The target is an ArsR-family helix-turn-helix transcriptional regulator from Geobacteraceae; proteins of this family typically bind DNA and repress transcription. The binder is a 78-residue minibinder with three helices. Structures and outcomes alike are a prediction model's reading of the interface, not laboratory measurements.

Target sequence: MEKIAVVFQSLDDVTRLRILALLLKESELCVCDLVAVLQLPQSTVSRHLSLLKNSGWLTDRRHGLWIYYSINRSLAPVQQFLVPVLVNFVSSSQTAKDDLDRLENLSRGNCCA
Starting design: PPPRDDRPLEILRLAIRAARAIFLRLERERERRRREEGEDEDELPDPREVVAEAFGIVFARAGDREAFRRFLRAAFRA

A model of the two together, with the target as the first chain:
């Protein structure tokens, strides 16, 4: 069982907020897509994805050689309560707008086949 | 400086940190009571009210009443 404070600790990072905003917009993305959109090293992105998975925000599935991440369909009540707040506030920032522009220009799945 | 407006993201992070501090204290107090009194009850306040209070304080200090109103609309319409 996740403590509520751990949920908020998982949100105290710009990169993790960016990842969440992207996955709240798209149903799922692979690590390659996230690396390309975020413009960060793969090891950095993978570490943040693991932290978000361990805090209950994300689930993953493997398909072939690739791992795909999505928002957990069974979020805790406090996490569900925060979703619209995260969407509204992160998406209002220029950083998130730039991320979404890069995601839209990615032509879905170009990095992960 | 560059015309990047990341203030909504910065204010959100401050609000998240404030809420985290409150919940950490409440959970430590609850855990202490369980150990000392043997209680195993769900006695935390409604998380929505705690978050609204924490975010309200931060948004008021930042002078951003629009951000606070957006928070309330998003949090209580969903």

In the starting model, the binder's helix 1 does much of the work. L9, L12 and I16 sit among target residues such as V14, L17 and F89, while F23 reaches the target's I4, A5 and F8. Alongside them, R13 and R17 form salt bridges with the target's D12. Helices 2 and 3 cover a second greasy strip: binder residues F55, F59 and F71 meet the target's V85 and F89, and V51, A75 and F76 meet F81. At the front end, the loop residues R4, D5 and D6 make polar contacts around the target's Q94 and T95. This design is the first baseline, and each variant is compared with the best design so far.

## Trial 1: positions 60 and 76

Does the variant with A to Q at position 60 and F to A at position 76 hurt the interaction with the target?

Result: No, the interaction is predicted to stay about the same, and the baseline is kept. A60, on helix 2, touches nothing on the target, and neither does its glutamine replacement. F76, near the end of helix 3, rests against the target's F81, and alanine gives that up. Other contacts appear nearby, including A78 against F81, which may make up for the lost ring.

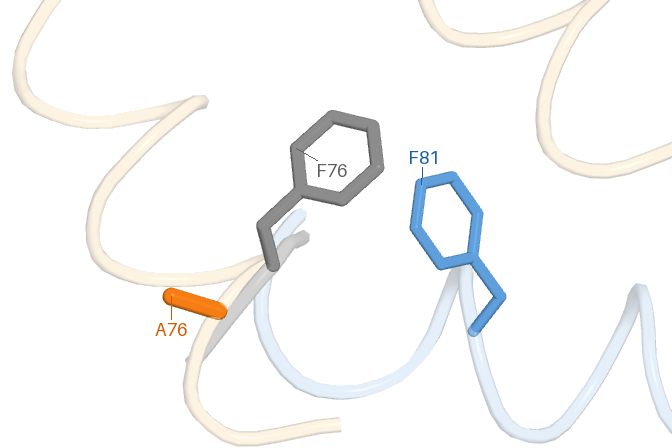
F to A at position 76, beside target residue F81, with the old side chain in gray, the new one in orange and the target's residues in blue. Only one of the repeated predictions is pictured each time, with dashes for its possible hydrogen bonds; the discussion ignores those that don't recur across predictions.

## Trial 2: positions 20 and 70

Is the variant with R to V at position 20 and R to T at position 70 predicted to bind more strongly?

Result: No, it is predicted to bind more weakly, so both arginines stay. R20 on helix 1 lies along the target's F8 and Q9, and valine still reaches both. R70 on helix 3 covers F89, and threonine touches F89 and N88. The losses show up elsewhere: F23 and L24 let go of the target's A5. Two long, charged side chains became short ones, which may loosen the fit, but the pair can't be separated.

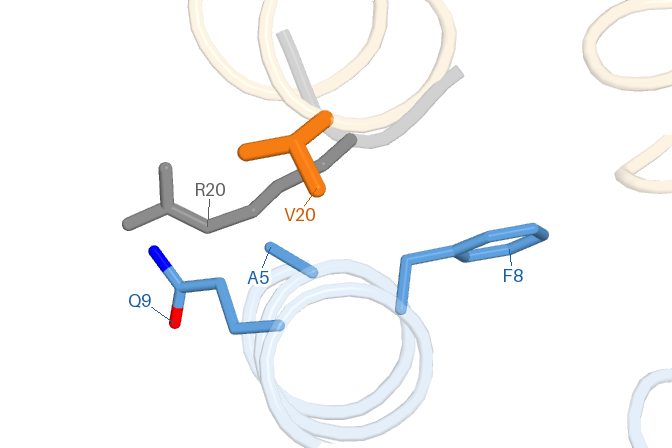
R to V at position 20, near target residues A5, F8 and Q9.

## Trial 3: positions 16 and 67

In short, what is the expected effect of I to F at position 16 together with A to W at position 67?

Result: Binding is expected to improve, and both substitutions join the baseline. On helix 1, I16 touched the target's F8, L11, D12 and L17; F16 turns to L11, L82 and L86. On helix 3, position 67 meets F89 both before and after, now with a much larger aromatic surface. The loop residues R4 and D5 lose their contacts with Q94 and T95, so the likely gain is greasy contact outweighing polar contact. Which substitution matters more is open.

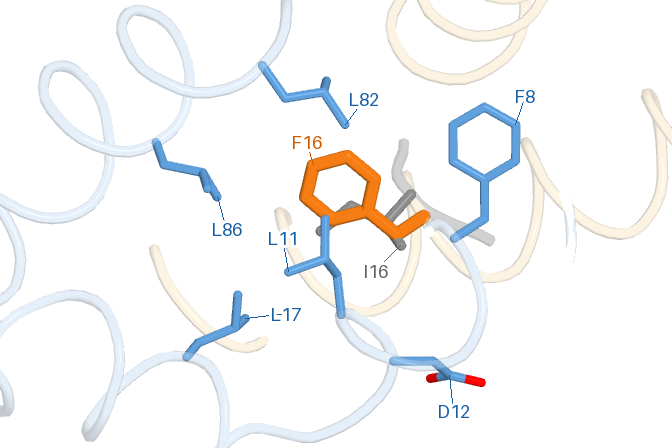
I to F at position 16, among target residues F8, L11, D12, L17, L82 and L86.

## Trial 4: position 55

Would F to L at position 55 hurt the interaction?

Result: Yes, it likely does, and the baseline keeps its phenylalanine. F55 sits on helix 2 against the target's V85 and F89. Leucine holds on to F89 but loses V85. It is greasy too, so the probable problem is its smaller side chain and missing ring. With a single substitution, the predicted loss belongs to this position.

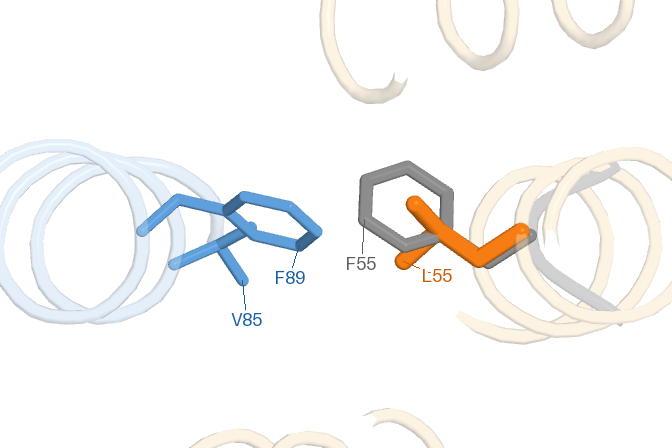
F to L at position 55, facing target residues V85 and F89.

## Trial 5: position 4

Is the variant with R to E at position 4 predicted to bind the target more strongly?

Result: No, it looks comparable, and the baseline does not change. R4 is in the loop before helix 1, and in the current baseline it has no lasting contact with the target. Neither does E4. Reversing a charge is a drastic change on paper, but here it probably has little to act on. The side chain of neighboring D6 picks up a hydrogen bond to the backbone of the target's Q94, without a visible benefit.

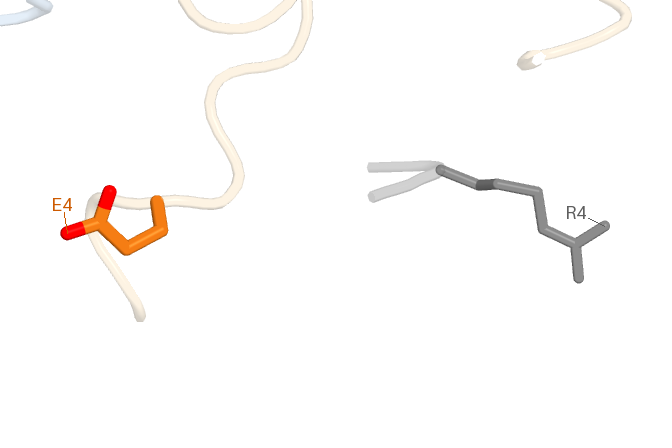
R to E at position 4, where no target residue is close enough to be drawn.

## Trial 6: position 74

What effect on binding should we expect from A to G at position 74?

Result: Essentially none is expected, and the alanine stays. A74, on helix 3, touches the target's V85 and N88; glycine keeps only a faint contact with N88. R70 also loses hydrogen bonds to N88 and S92, and A75 moves off F81. That is a fair amount to lose for a tie, and the contacts don't explain it fully. Alanine's single methyl group may simply contribute little.

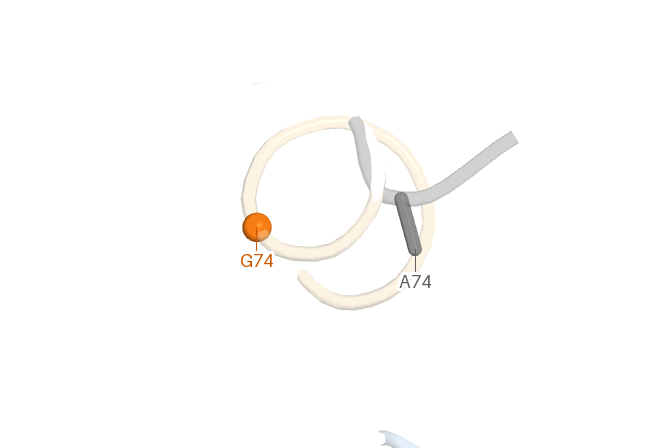
A to G at position 74, where no target residue is close enough to be drawn.

## Trial 7: positions 55 and 67

Is the variant with F to L at position 55 and W to A at position 67 likely to weaken the interaction?

Result: Yes, weaker binding is predicted, and the baseline holds. L55 keeps only a light touch on the target's V85 and loses F89. A67 no longer reaches F89 at all, where W67 did. Two aromatic side chains leave the same patch, which probably costs greasy contact. Leucine at 55 already looked worse alone, so this result does not show what the tryptophan is worth.

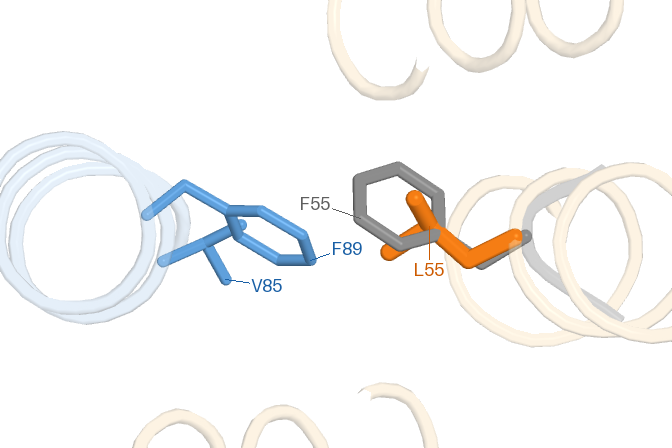
F to L at position 55, facing target residues V85 and F89.

## Trial 8: positions 5, 65 and 74

Does the variant with D to E at position 5, R to A at position 65 and A to G at position 74 look like a stronger binder?

Result: No, it is predicted to be on a par with the baseline, which remains. D5 in the front loop and R65 on helix 3 are both clear of the target, before and after. G74 loses A74's contacts with V85 and N88, and R70 drops its hydrogen bonds to N88 and S92. F71 gains a contact with N88, which may offset part of that.

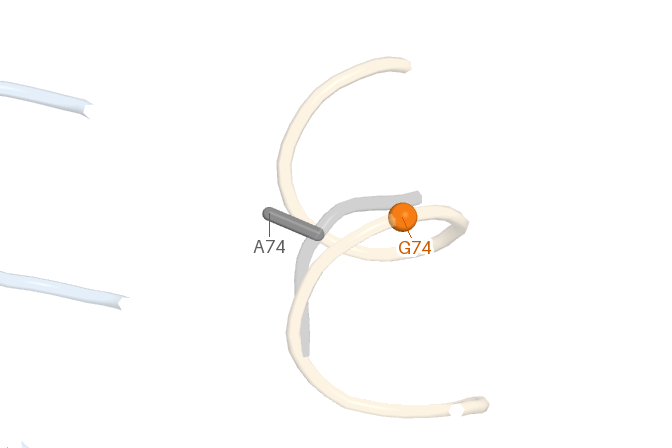
A to G at position 74, where no target residue is close enough to be drawn.

## Trial 9: position 12

What is the short answer on L to I at position 12?

Result: No real effect on binding is expected, and leucine stays in the baseline. L12 lies mid-interface on helix 1, against the target's L17, L86 and F89. Isoleucine keeps L17 and F89 and gives up L86. The two side chains are equally greasy and the same size, differing only in shape, which probably explains the tie.

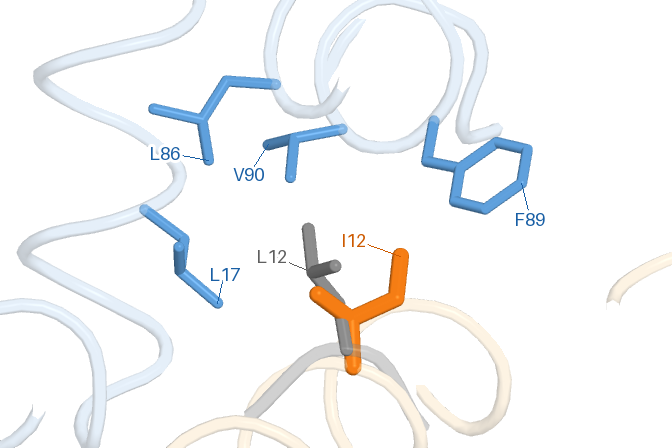
L to I at position 12, among target residues L17, L86, F89 and V90.

## Trial 10: positions 5, 27 and 77

Do D to E at position 5, E to M at position 27 and R to Q at position 77 harm the interaction when combined?

Result: No, together they should actually help, and all three enter the baseline. Positions 5 and 77, near the two ends of the chain, don't touch the target in either version. E27, on helix 1, sits close to the target's E2, another negative charge. M27 makes no lasting contact of its own, but it is neutral, so relief of that repulsion is a plausible reason. The three were not tested apart, so the credit remains shared.

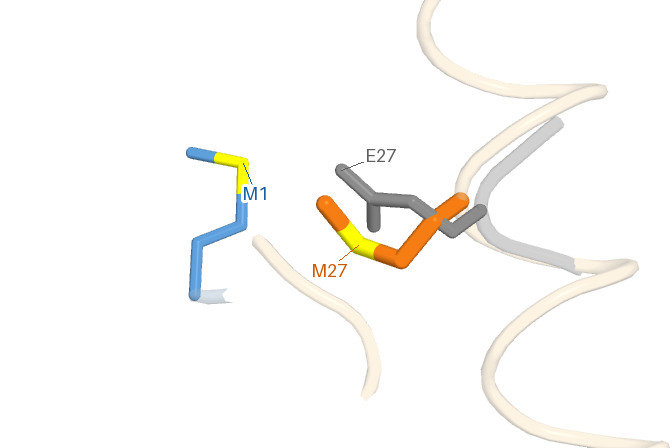
E to M at position 27, near target residue M1.

## Trial 11: positions 40 and 74

Is the variant with D to G at position 40 and A to G at position 74 predicted to outdo the new baseline?

Result: No, it appears comparable, so neither glycine is adopted. D40 belongs to the loop between helices 1 and 2, away from the target, and G40 is equally remote. G74 only lightly meets P84, V85 and N88, where A74 had firmer contact with V85 and N88. F55 regains V85 and L9 gains V14, which may balance the books.

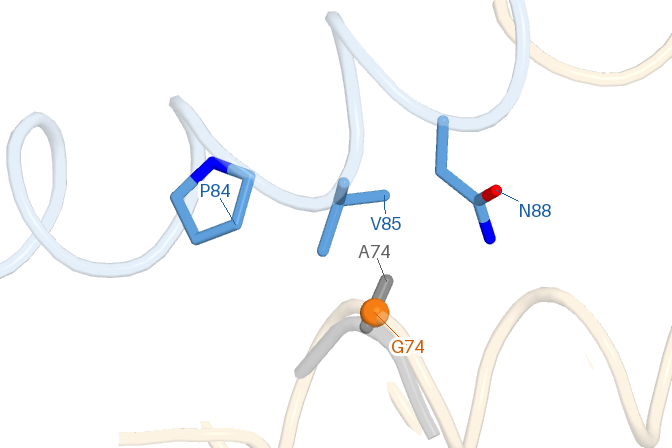
A to G at position 74, near target residues P84, V85 and N88.

## Trial 12: positions 45 and 74

What should we expect from P to M at position 45 combined with A to G at position 74?

Result: Weaker binding is expected, and the baseline keeps both original residues. P45 is in the loop leading into helix 2 and never touches the target; nor does M45. G74 again has only faint contacts with P84, V85 and N88. Meanwhile P8 and I11 lose F89, and F16 loses F8. Since glycine at 74 made no difference in earlier variants, suspicion falls on position 45, perhaps because methionine is more flexible than proline. That remains a guess.

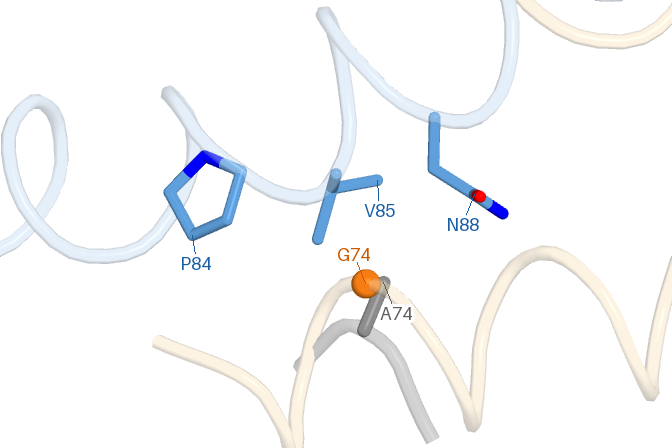
A to G at position 74, near target residues P84, V85 and N88.

## Trial 13: positions 31, 45 and 67

Would E to R at position 31, P to M at position 45 and W to A at position 67 together damage the interaction?

Result: Yes, they probably would, and none is carried forward. E31 on helix 1 and P45 in the loop make no target contact, and their replacements make none either. W67 rests against the target's F89 and S92, while A67 has just a slight touch on F89. Losing that broad aromatic surface is a reasonable suspect, but M45 was also present in the previous weaker variant, so the blame can't be assigned.

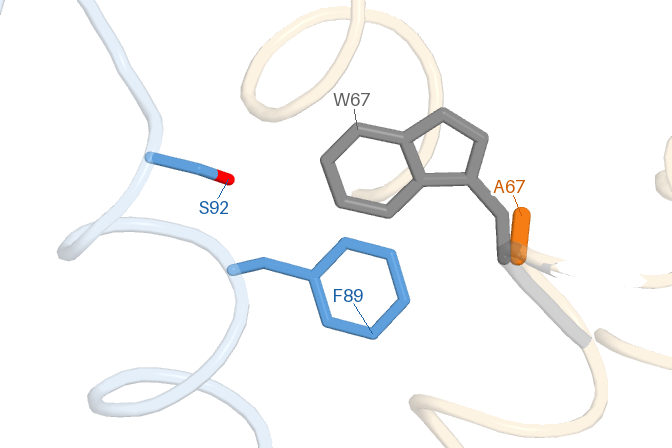
W to A at position 67, by target residues F89 and S92.

## Trial 14: positions 3 and 75

Is a stronger binder predicted from P to A at position 3 plus A to K at position 75?

Result: No, the prediction is a tie, and the baseline stands. P3, in the front loop, only skims the target's T95, and A3 misses it. On helix 3, A75 touches F81, and K75 does not. R70 and A74 lose contacts too, while F55 recovers V85. A long charged lysine seems a poor match for a phenylalanine, yet the predicted outcome doesn't suffer, and the contacts don't say why.

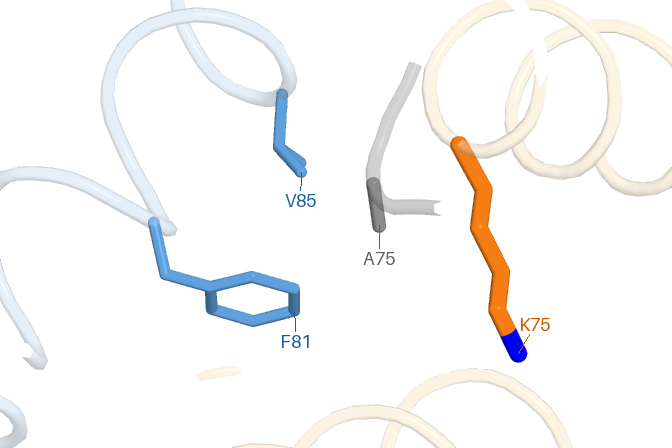
A to K at position 75, near target residues F81 and V85.

## Trial 15: positions 8, 11 and 12

What is the likely effect of P to E at position 8, I to V at position 11 and L to V at position 12?

Result: No clear change in binding is expected, and the baseline is retained. P8, just ahead of helix 1, touches the target's F89, S92 and S93; E8 keeps only F89. On the helix, V11 loses I11's contact with F89, and V12 keeps L17 and F89 but not L86. Valine is smaller but still greasy, which may be enough here, helped by new contacts from L9 and R70.

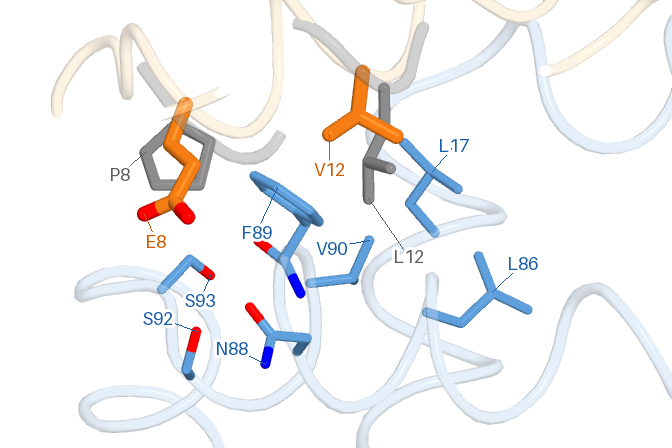
L to V at position 12 and P to E at position 8, around target residues L17, L86, N88, F89, V90, S92 and S93.

## Trial 16: positions 16, 23 and 55

Is it harmful to make F to L at position 16, F to L at position 23 and F to M at position 55 all at once?

Result: Yes, a large loss of binding is predicted, and the baseline keeps all three phenylalanines. L16 holds the target's F8 and L11 but loses L82 and L86. L23 keeps I4 and F8 but loses A5. M55 still meets F89. The replacements are all greasy, so the likely cost is the aromatic rings and the surface they cover. How the damage divides among the three is unknown.

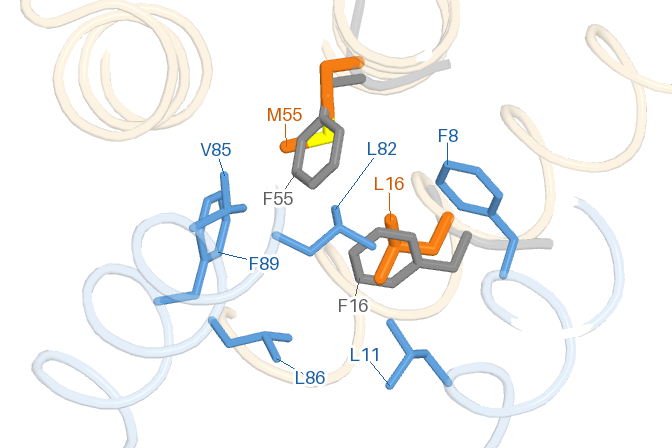
F to L at position 16 and F to M at position 55, among target residues F8, L11, L82, V85, L86 and F89.

## Trial 17: position 4

Is R to E at position 4, now on the newer baseline, predicted to strengthen binding?

Result: No, binding looks unchanged, and arginine stays. As before, neither side chain makes lasting contact with the target, and this time no other contact shifts either. The loop's charge at this point is probably too far from the target to matter.

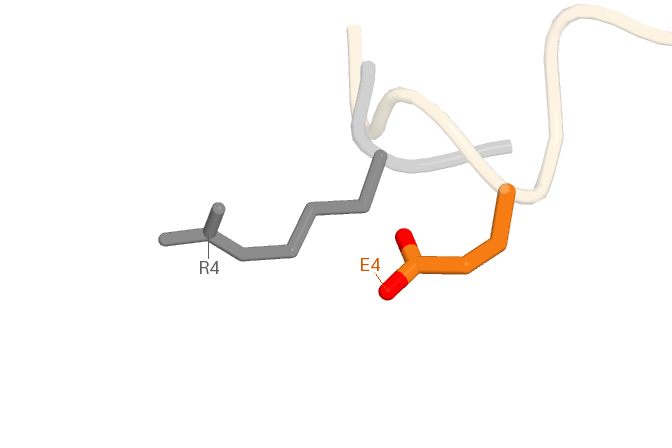
R to E at position 4, where no target residue is close enough to be drawn.

## Trial 18: position 3

And what does P to A at position 3 do by itself?

Result: It is expected to have no effect, so the proline remains. P3 only skims the target's T95 from the front loop, and A3 loses even that. A contact so slight probably contributes little.

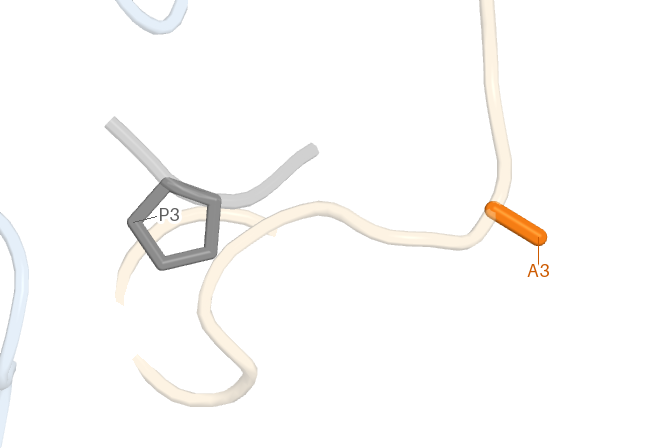
P to A at position 3, where no target residue is close enough to be drawn.

## Trial 19: position 7

Does R to P at position 7 hurt the interaction?

Result: No, it should actually help, and P7 joins the baseline. R7, in the loop just before helix 1, has no lasting target contact; P7 rests against F89. L9 and R13 also gain V14, and L9 gains V90, while D6 loses its hydrogen bonds to S93 and Q94. A nonpolar side chain probably suits this greasy patch better than a charged one. As the only substitution, it earns the predicted gain.

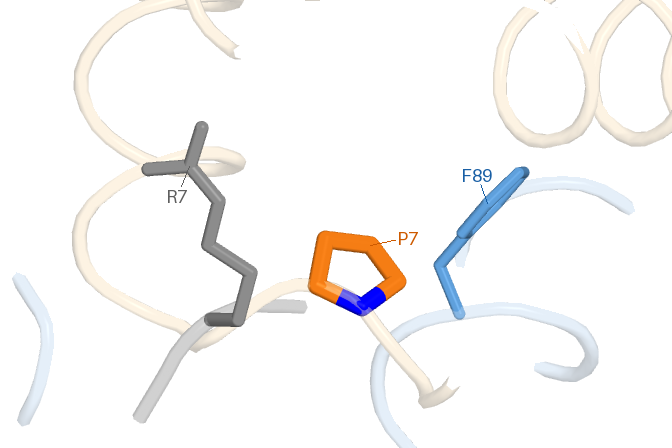
R to P at position 7, beside target residue F89.

## What this target wants from a binder

The last baseline is the overall best, and it is predicted to bind far better than the starting design. It carries I16F, A67W, D5E, E27M, R77Q and R7P.

Final design: PPPREDPPLEILRLAFRAARAIFLRLMRERERRRREEGEDEDELPDPREVVAEAFGIVFARAGDREWFRRFLRAAFQA

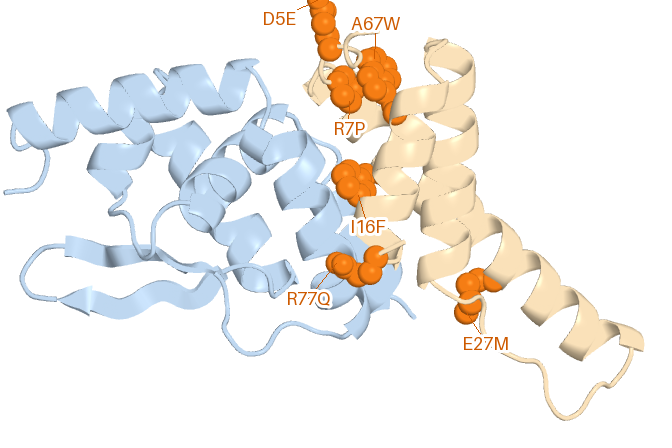
The whole final complex, with the target in pale blue, the binder in pale orange and the side chains that differ from the start as orange spheres.

The predictions favor a binder that covers the target's greasy strip, from I4 and F8 through L82 and V85 to F89, with large nonpolar side chains. Position 55 has the clearest case for phenylalanine, since leucine alone looked worse. Phenylalanine also seems preferred at 16 and 23, and tryptophan at 67, though those substitutions were only tried in company.

Position 12 is more forgiving: it needs something greasy, but not leucine in particular. Position 7 favors proline over arginine next to F89.

Charge should be placed with care. R13 and R17 pair with the target's D12 in both the first and final models, which makes them sensible to keep, although neither was varied. R20 and R70 are also worth keeping, since replacing both looked worse. Near the target's E2, a neutral residue at 27 may be safer than glutamate.

The predictions advise against trimming the aromatic residues, and they raise some doubt about methionine at 45. Positions 3, 4 and 74 matter little: changes there, tried singly, made no predicted difference.